The target is a streptococcal methylated-DNA--protein-cysteine methyltransferase, a DNA repair protein: MTVFYQTTYSSPIGDLSLLADEEGLLGVWFLEQRYFQRGYEEILALEEDNRHLIAARKWLDAYFKGENPSLSALSLCPRGTAFQQRVWQLLQDIPYGETLTYGDIAQRLNCPSAQAVGGAVGKNPLSIMIPCHRVLGSRGHLTGYAGGLDRKNWLLAHEQSAI

The starting design is a 67-residue minibinder: NELIERMIFLIEVFVEYLEVAIENMQNGNTTPDPDDPKSVGPMSPETFEMYLRMKKFLKRLLKLLKQ

In silico complex, binder last:
């Protein structure tokens, strides 16, 4: 029997829903974002922190203060297809304050479809920690973000002001 | 083994592409934008139905390959 834990984190750009089980962090979503709680629509969760949610809150506190906290303190357990998992793993390699394009990601994965990469990037269940906001369209244009382009722009500017 | 894993990967890529195209059509987002990788041009109702059937078939195939 899997026990789920859910709490809300208040951020400068809107509330985040945090979800974990005993093994790790399953979700970080802006309220009302696209794909909100995708795959977890019918679970029952305790309204309390577990050790993974406590660690996530500390990480988010540091991030929003302008720091570049290490993901090593977190157990990230995003659920998805093998293709989605490979995309999300590559996103974690994008350094704080830097960006890649969807085409760059497709090329690194030997993926024939930038559209498929875009689909996987948009379905990222761990906002900010898996940094899909660091992915840009061709020619560096700001395109697509499940949390909205205003939030994407905010996160990018936030990271730039800290370096 | 690696061959089966590569096949599953490519099928999952294709399913993801189909989901993007289907969602764009359902939401009225059918204007191609070369700067937006998720943009997909308009499709005929016949093509849309074909994409729905293809997605369903590929998901069943994935189940078989993963057992």
């Amino acid at each position: 029997m899997t026990v789920f834990y859910q709490t809300t984190y208040s951020s400068p750009i809107g509330d985040l829903s945090l979800l974990a089980d005993e093994e790790g962090l399953l979700g970080v979503w802006f309220l009302e974002q696209r794909y909100f709680q995708r795959g977890y629509e019918e679970i029952l969760a305790l309204e309390e922190d577990n050790r993974h949610l406590i660690a996530a809150r500390k990480w988010l506190d540091a991030y929003f203060k302008g720091e570049n906290p290490s993901l090593s303190a977190l157990s990230l357990c995003p659920r998805g297809t093998a293709f989605q998992q490979r995309v999300w793993q590559l996103l974690q390699d994008i350094p704080y304050g830097e960006t890649l394009t969807y085409g760059d990601i497709a090329q690194r994965l030997n993926c024939p479809s930038a559209q498929a990469v875009g689909g996987a990037v948009g379905k990222n269940p761990l906002s900010i920690m898996i940094p899909c906001h660091r992915v840009l369209g061709s020619r560096g244009h700001l395109t697509g973000y499940a949390g909205g382009l205003d939030r994407k722009n905010w996160l990018l500017a936030h990271e730039q002001s800290a370096i | 083994n690696e061959l089966i894993e590569r096949m599953i990967f490519l099928i999952e890529v294709f399913v993801e592409y189909l989901e993007v195209a289907i969602e764009n059509m359902q939401n009225g987002n059918t204007t191609p934008d070369p700067d937006d990788p998720k943009s997909v041009g308009p499709m005929s109702p016949e093509t849309f139905e074909m994409y729905l059937r293809m997605k369903k078939f590929l998901k069943r195939l994935l189940k078989l390959l993963k057992q």

The binder's first helix lies against target helices carrying Phe83, Gln84, Gln115 and Lys123, while a binder loop reaches the target's Tyr102 and its loop from Ser138 to Thr143. Replacements are always in the binder, and residues numbered above 67 always belong to the target.

All structures and effects here come from computation, not experiment. Each mutant is made from, and compared with, the best design so far, called the reference.

Problem: What does F9D/E16D do in the first helix?

Solution: The predicted effect is strongly negative, and no reliable pose emerges. In the reference, Phe9 rests against Phe83 and Arg86, while Glu16 hydrogen-bonds to Gln84 and forms a salt bridge with Lys123. Aspartate probably cannot supply the ring's surface or the glutamate's reach.

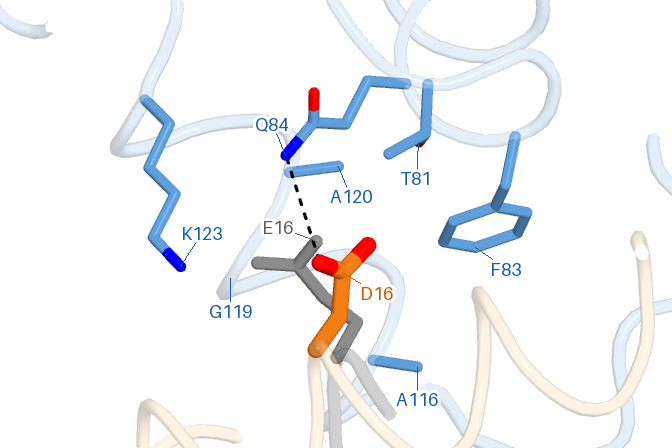
E16D near the target's Phe83, Gln84 and Lys123, with the old side chain gray, the new one orange and target residues blue. The close-ups each come from a single predicted structure, whose polar contacts are dashed; the description keeps to bonds found in a majority of the models.

Problem: How does E12F/E23K/D36K fare?

Solution: Computed binding goes down sharply, leaving the binder's placement uncertain. Glu12 had hydrogen-bonded to the backbone of Ala82 and Phe83, which a phenyl ring cannot do. Glu23 had paired with the target's Arg34, which may repel lysine. Asp36 had only grazed Thr143.

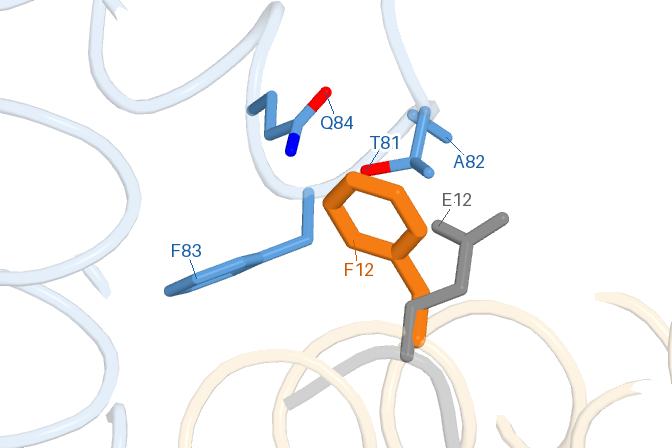
E12F, laid onto the reference pose, beside the target's Thr81 to Gln84.

Problem: What about E19D alone?

Solution: The predicted effect is neutral, and the reference stays. Either acid forms the salt bridge with Lys123, so length seems to matter little here.

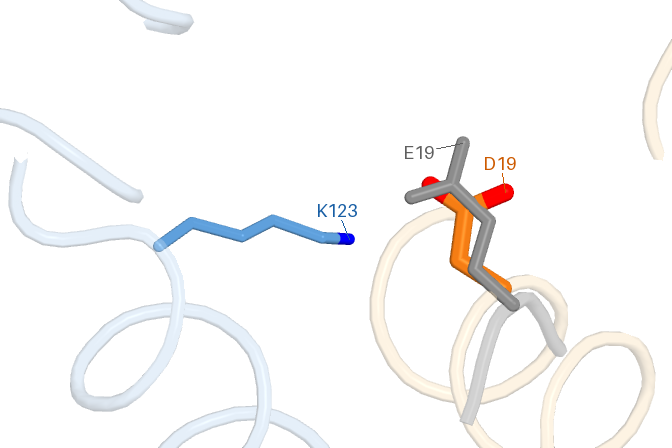
E19D beside the target's Lys123.

Problem: What follows from E16F/E23K?

Solution: A large predicted loss, with no dependable pose. Phenylalanine cannot reproduce Glu16's polar bonds to Gln84 and Lys123, and lysine reverses a charge facing the target's Arg34. Either could be responsible.

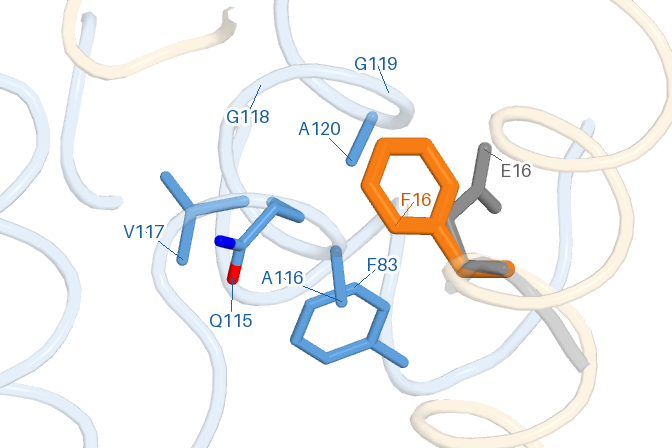
E16F, laid onto the reference pose, near the target's Phe83 and Gln115 to Ala120.

Problem: Where does V13A/E16D/K38R lead?

Solution: Computed binding goes down. Ala13 keeps Phe83 but gives up valine's contacts with Cys111 and Pro112. Asp16 still bonds to Gln84 and Lys123 but no longer touches Ala116 or Gly119, while Arg38 adds hydrogen bonds to Tyr102 and the Gly144 backbone. Lost packing may outweigh those additions, though no replacement is isolated.

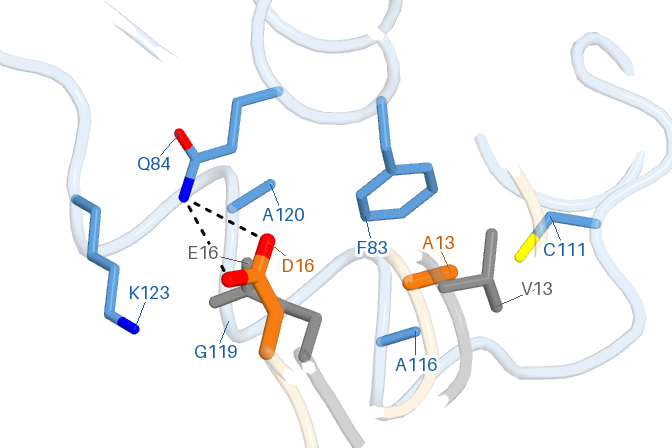
E16D and V13A among the target's Phe83, Gln84, Cys111 and Lys123.

Problem: What does L10Y/V40T/F48Y do?

Solution: The predicted effect is positive, and this mutant becomes the reference. Tyr10 reaches Pro112, whereas leucine had no steady partner, and Glu16 adds contact with Ala120. Binder positions 40 and 48 make no lasting target contact before or after, but could contribute indirectly.

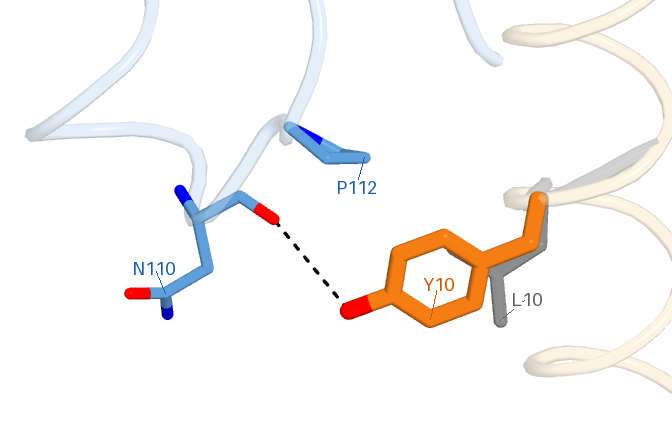
L10Y beside the target's Asn110 and Pro112.

Problem: How about V13I/E16H/D36N?

Solution: The predicted loss is large, and the pose is unresolved. Histidine removes the negative charge facing Lys123, isoleucine adds bulk where Val13 met Phe83, Cys111 and Pro112, and asparagine neutralizes Asp36 beside Thr143. Losing Glu16 is a plausible cause.

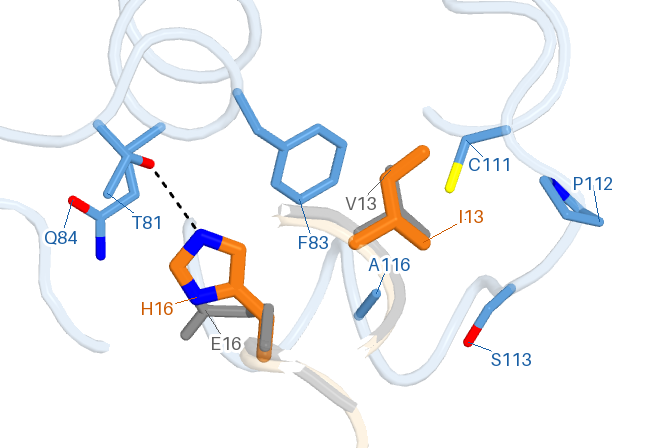
E16H and V13I near the target's Phe83, Gln84, Cys111 and Pro112.

Problem: What does V13A do by itself?

Solution: Computed binding goes up, and Ala13 is carried forward. It touches only Phe83, releasing Cys111 and Pro112, and Tyr10 also leaves Pro112. Meanwhile, Glu23 gains a salt bridge with Lys123, and Lys38 bonds to Tyr102 and escapes the like charge of the target's Arg34. A smaller side chain may let the helix settle differently. The earlier V13A/E16D/K38R loss therefore probably involves its other replacements.

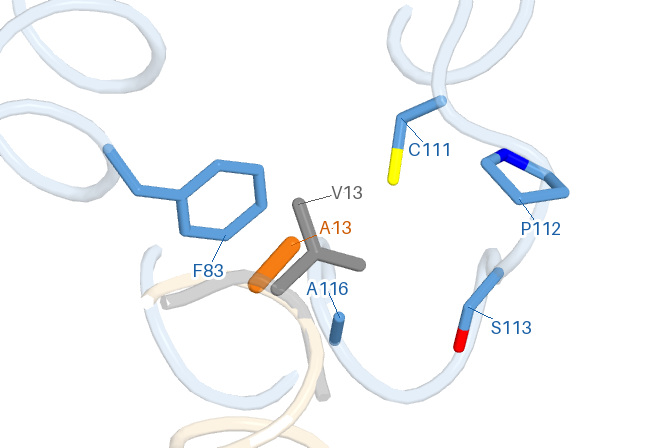
V13A facing the target's Phe83, Cys111 and Pro112.

Problem: What comes of A13V/V20I/T40P?

Solution: A strongly negative predicted effect. Val13 regains Cys111, Ile20 touches Gly119 where valine touched Gln115, and Pro40 loses threonine's faint contact with Gln115. Glu23's bridge to Lys123 disappears too. Restoring valine at 13 likely explains part of the drop.

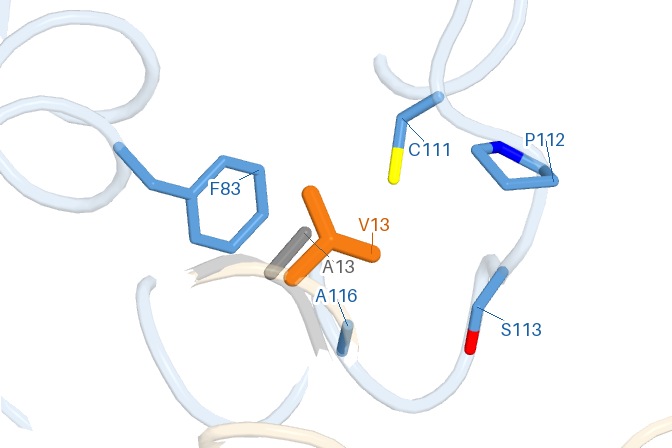
A13V near the target's Phe83, Cys111 and Ala116.

Problem: How does Y10Q compare?

Solution: It brings a predicted loss. In the current reference, Tyr10 hydrogen-bonds to the backbone of Asn110. Glutamine finds no steady partner, perhaps because it is shorter and more flexible.

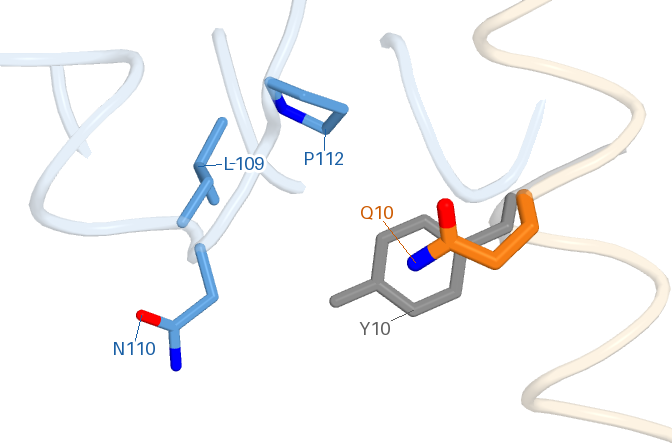
Y10Q beside the target's Leu109, Asn110 and Pro112.

Problem: What happens with E16W/E23D?

Solution: Computed binding goes far down, without a trustworthy pose. Tryptophan is uncharged and probably too bulky for Glu16's place among Phe83, Ala116, Gly119 and Ala120. Asp23 may also fall short of glutamate's partners, the target's Tyr35 and Lys123.

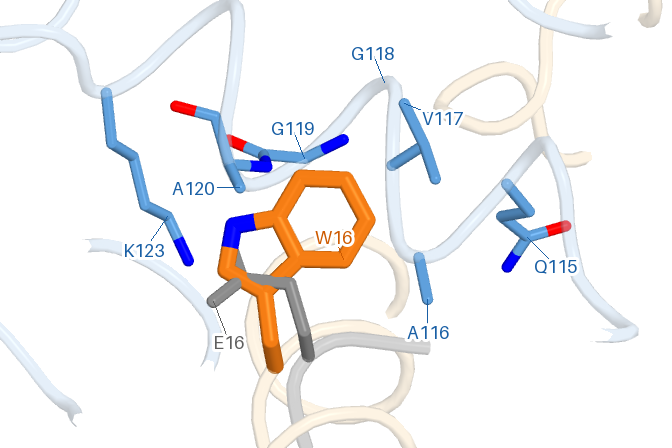
E16W, laid onto the reference pose, against the target's Gln115 to Ala120 and Lys123.

Problem: And A13P/E16D/E19D?

Solution: The predicted effect is strongly negative, and the binder cannot be placed reliably. Proline may distort the helix where Ala13 meets Phe83, while both shortened acids were partners of Lys123. Since E19D alone was neutral earlier, suspicion falls on the other two.

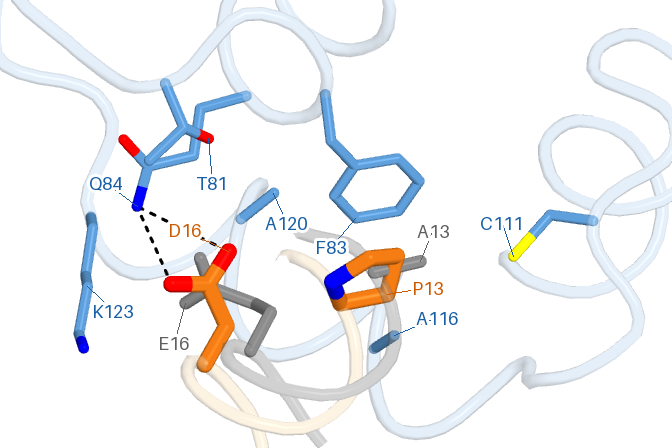
E16D and A13P near the target's Phe83, Gln84 and Lys123.

Problem: What does returning to leucine with Y10L do?

Solution: Computed binding goes down. Leu10 rests against Pro112 but cannot make tyrosine's hydrogen bond to the Asn110 backbone. The binder's Arg6 bonds there instead, apparently without compensating. Together with Y10Q, this suggests that both tyrosine's reach and its hydroxyl matter.

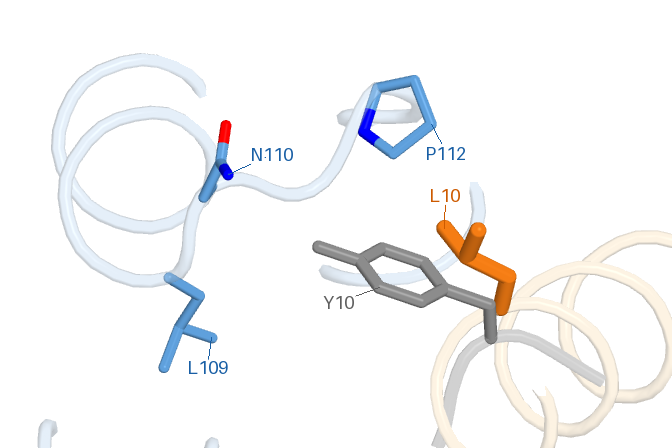
Y10L beside the target's Leu109, Asn110 and Pro112.

Problem: What does D35T do in the binder's loop?

Solution: The predicted effect is negative. Asp35 forms a salt bridge with Arg139 and a hydrogen bond with His141, whereas Thr35 lies against Tyr102 and Gly118. Asp36 also loses Thr143 and Pro37 loses Tyr102, suggesting that the acid holds this loop in position.

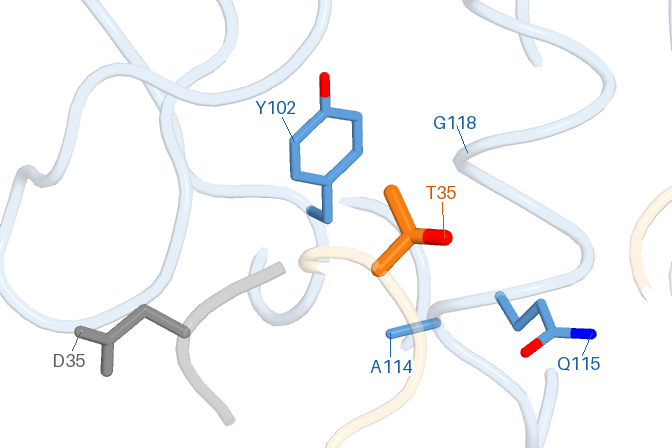
D35T, with the old binder laid onto the new pose, near the target's Tyr102, Ala114, Gln115 and Gly118.

Problem: How does Y17F/K38T fare?

Solution: It gives a predicted gain and becomes the reference. Phe17 keeps both the packing and the backbone hydrogen bond with Gln115, so the hydroxyl looks dispensable. Thr38 stays on Gly118 but drops lysine's contacts with Tyr102 and Gly144, while Asp36 gains a hydrogen bond to Thr143. The loop may sit better, though neither replacement can be credited alone.

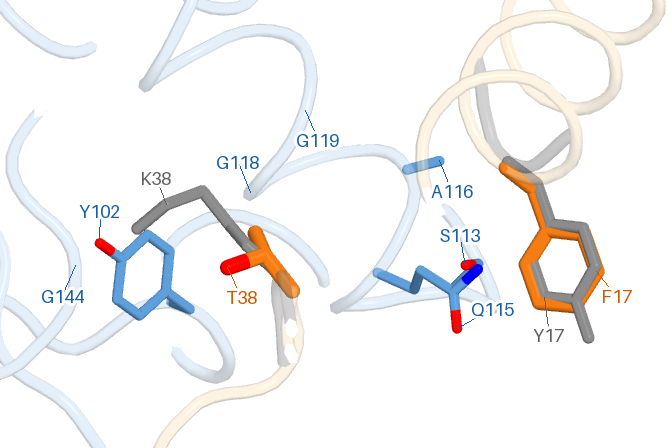
K38T and Y17F near the target's Tyr102, Gln115, Gly118 and Gly144.

Problem: What follows from F9Y/V20N/D36A?

Solution: A large predicted loss. Tyr9 keeps Phe83 and Arg86 and adds a hydrogen bond to the Leu109 backbone, and Asn20 touches Gln115 as valine did. But Ala36 cannot keep aspartate's bond to Thr143, and the hydrogen bonds from Tyr10 to Asn110 and Phe17 to Gln115 vanish. These losses plausibly outweigh the new bond.

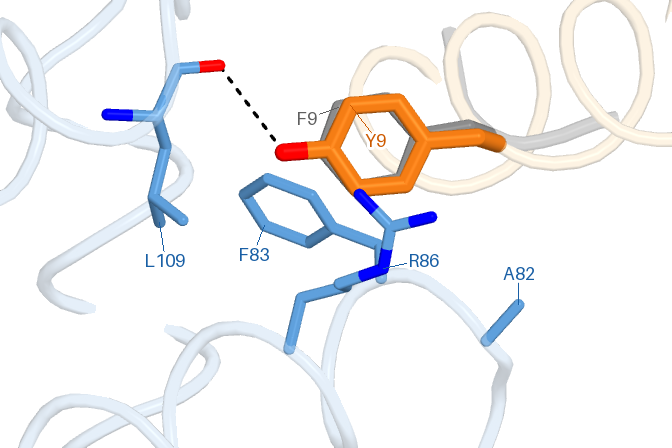
F9Y among the target's Ala82, Phe83, Arg86 and Leu109.

The best design carries L10Y/V13A/Y17F/K38T/V40T/F48Y, with a confidently modelled interface and a large predicted gain over the start: NELIERMIFYIEAFVEFLEVAIENMQNGNTTPDPDDPTSTGPMSPETYEMYLRMKKFLKRLLKLLKQ

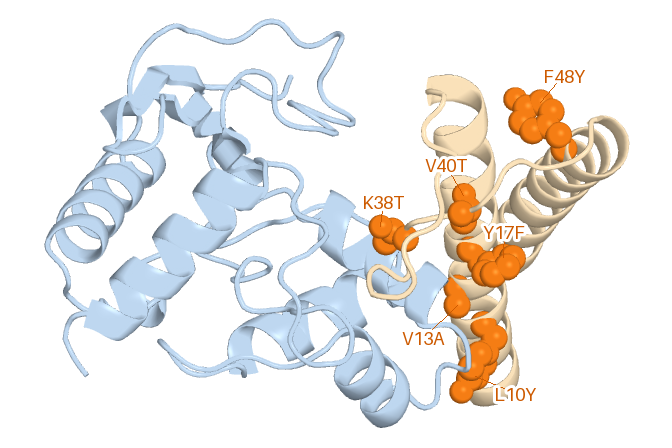
The final complex, with the target pale blue, the binder pale orange and side chains that differ from the start as orange spheres.

The predictions favor a binder helix that fits closely around the target's Phe83 and presents acids to Lys123. Glu16 appears central, doing both while bonding to Gln84. Every mutant replacing it shows a predicted loss, although none changes it alone. Glu12 holds the backbone of Ala82 and Phe83, Glu23 links the target's Tyr35 and Lys123, and position 19 accepts either acid. Around them, the favored helix has an aromatic Phe9, a tyrosine at 10 reaching Asn110, a small alanine at 13, and nonpolar Phe17 and Val20 against Gln115.

In the binder's loop, the predictions favor Asp35 facing Arg139 and His141, Asp36 bonded to Thr143, Pro37 against Tyr102 and Ala114, and a compact Thr38 at Gly118. They argue against valine at 13, leucine or glutamine at 10, and threonine at 35. On the less direct evidence of combined replacements, they also discourage shortening or enlarging Glu16, putting proline at 13, and reversing the charge at 23 or 36.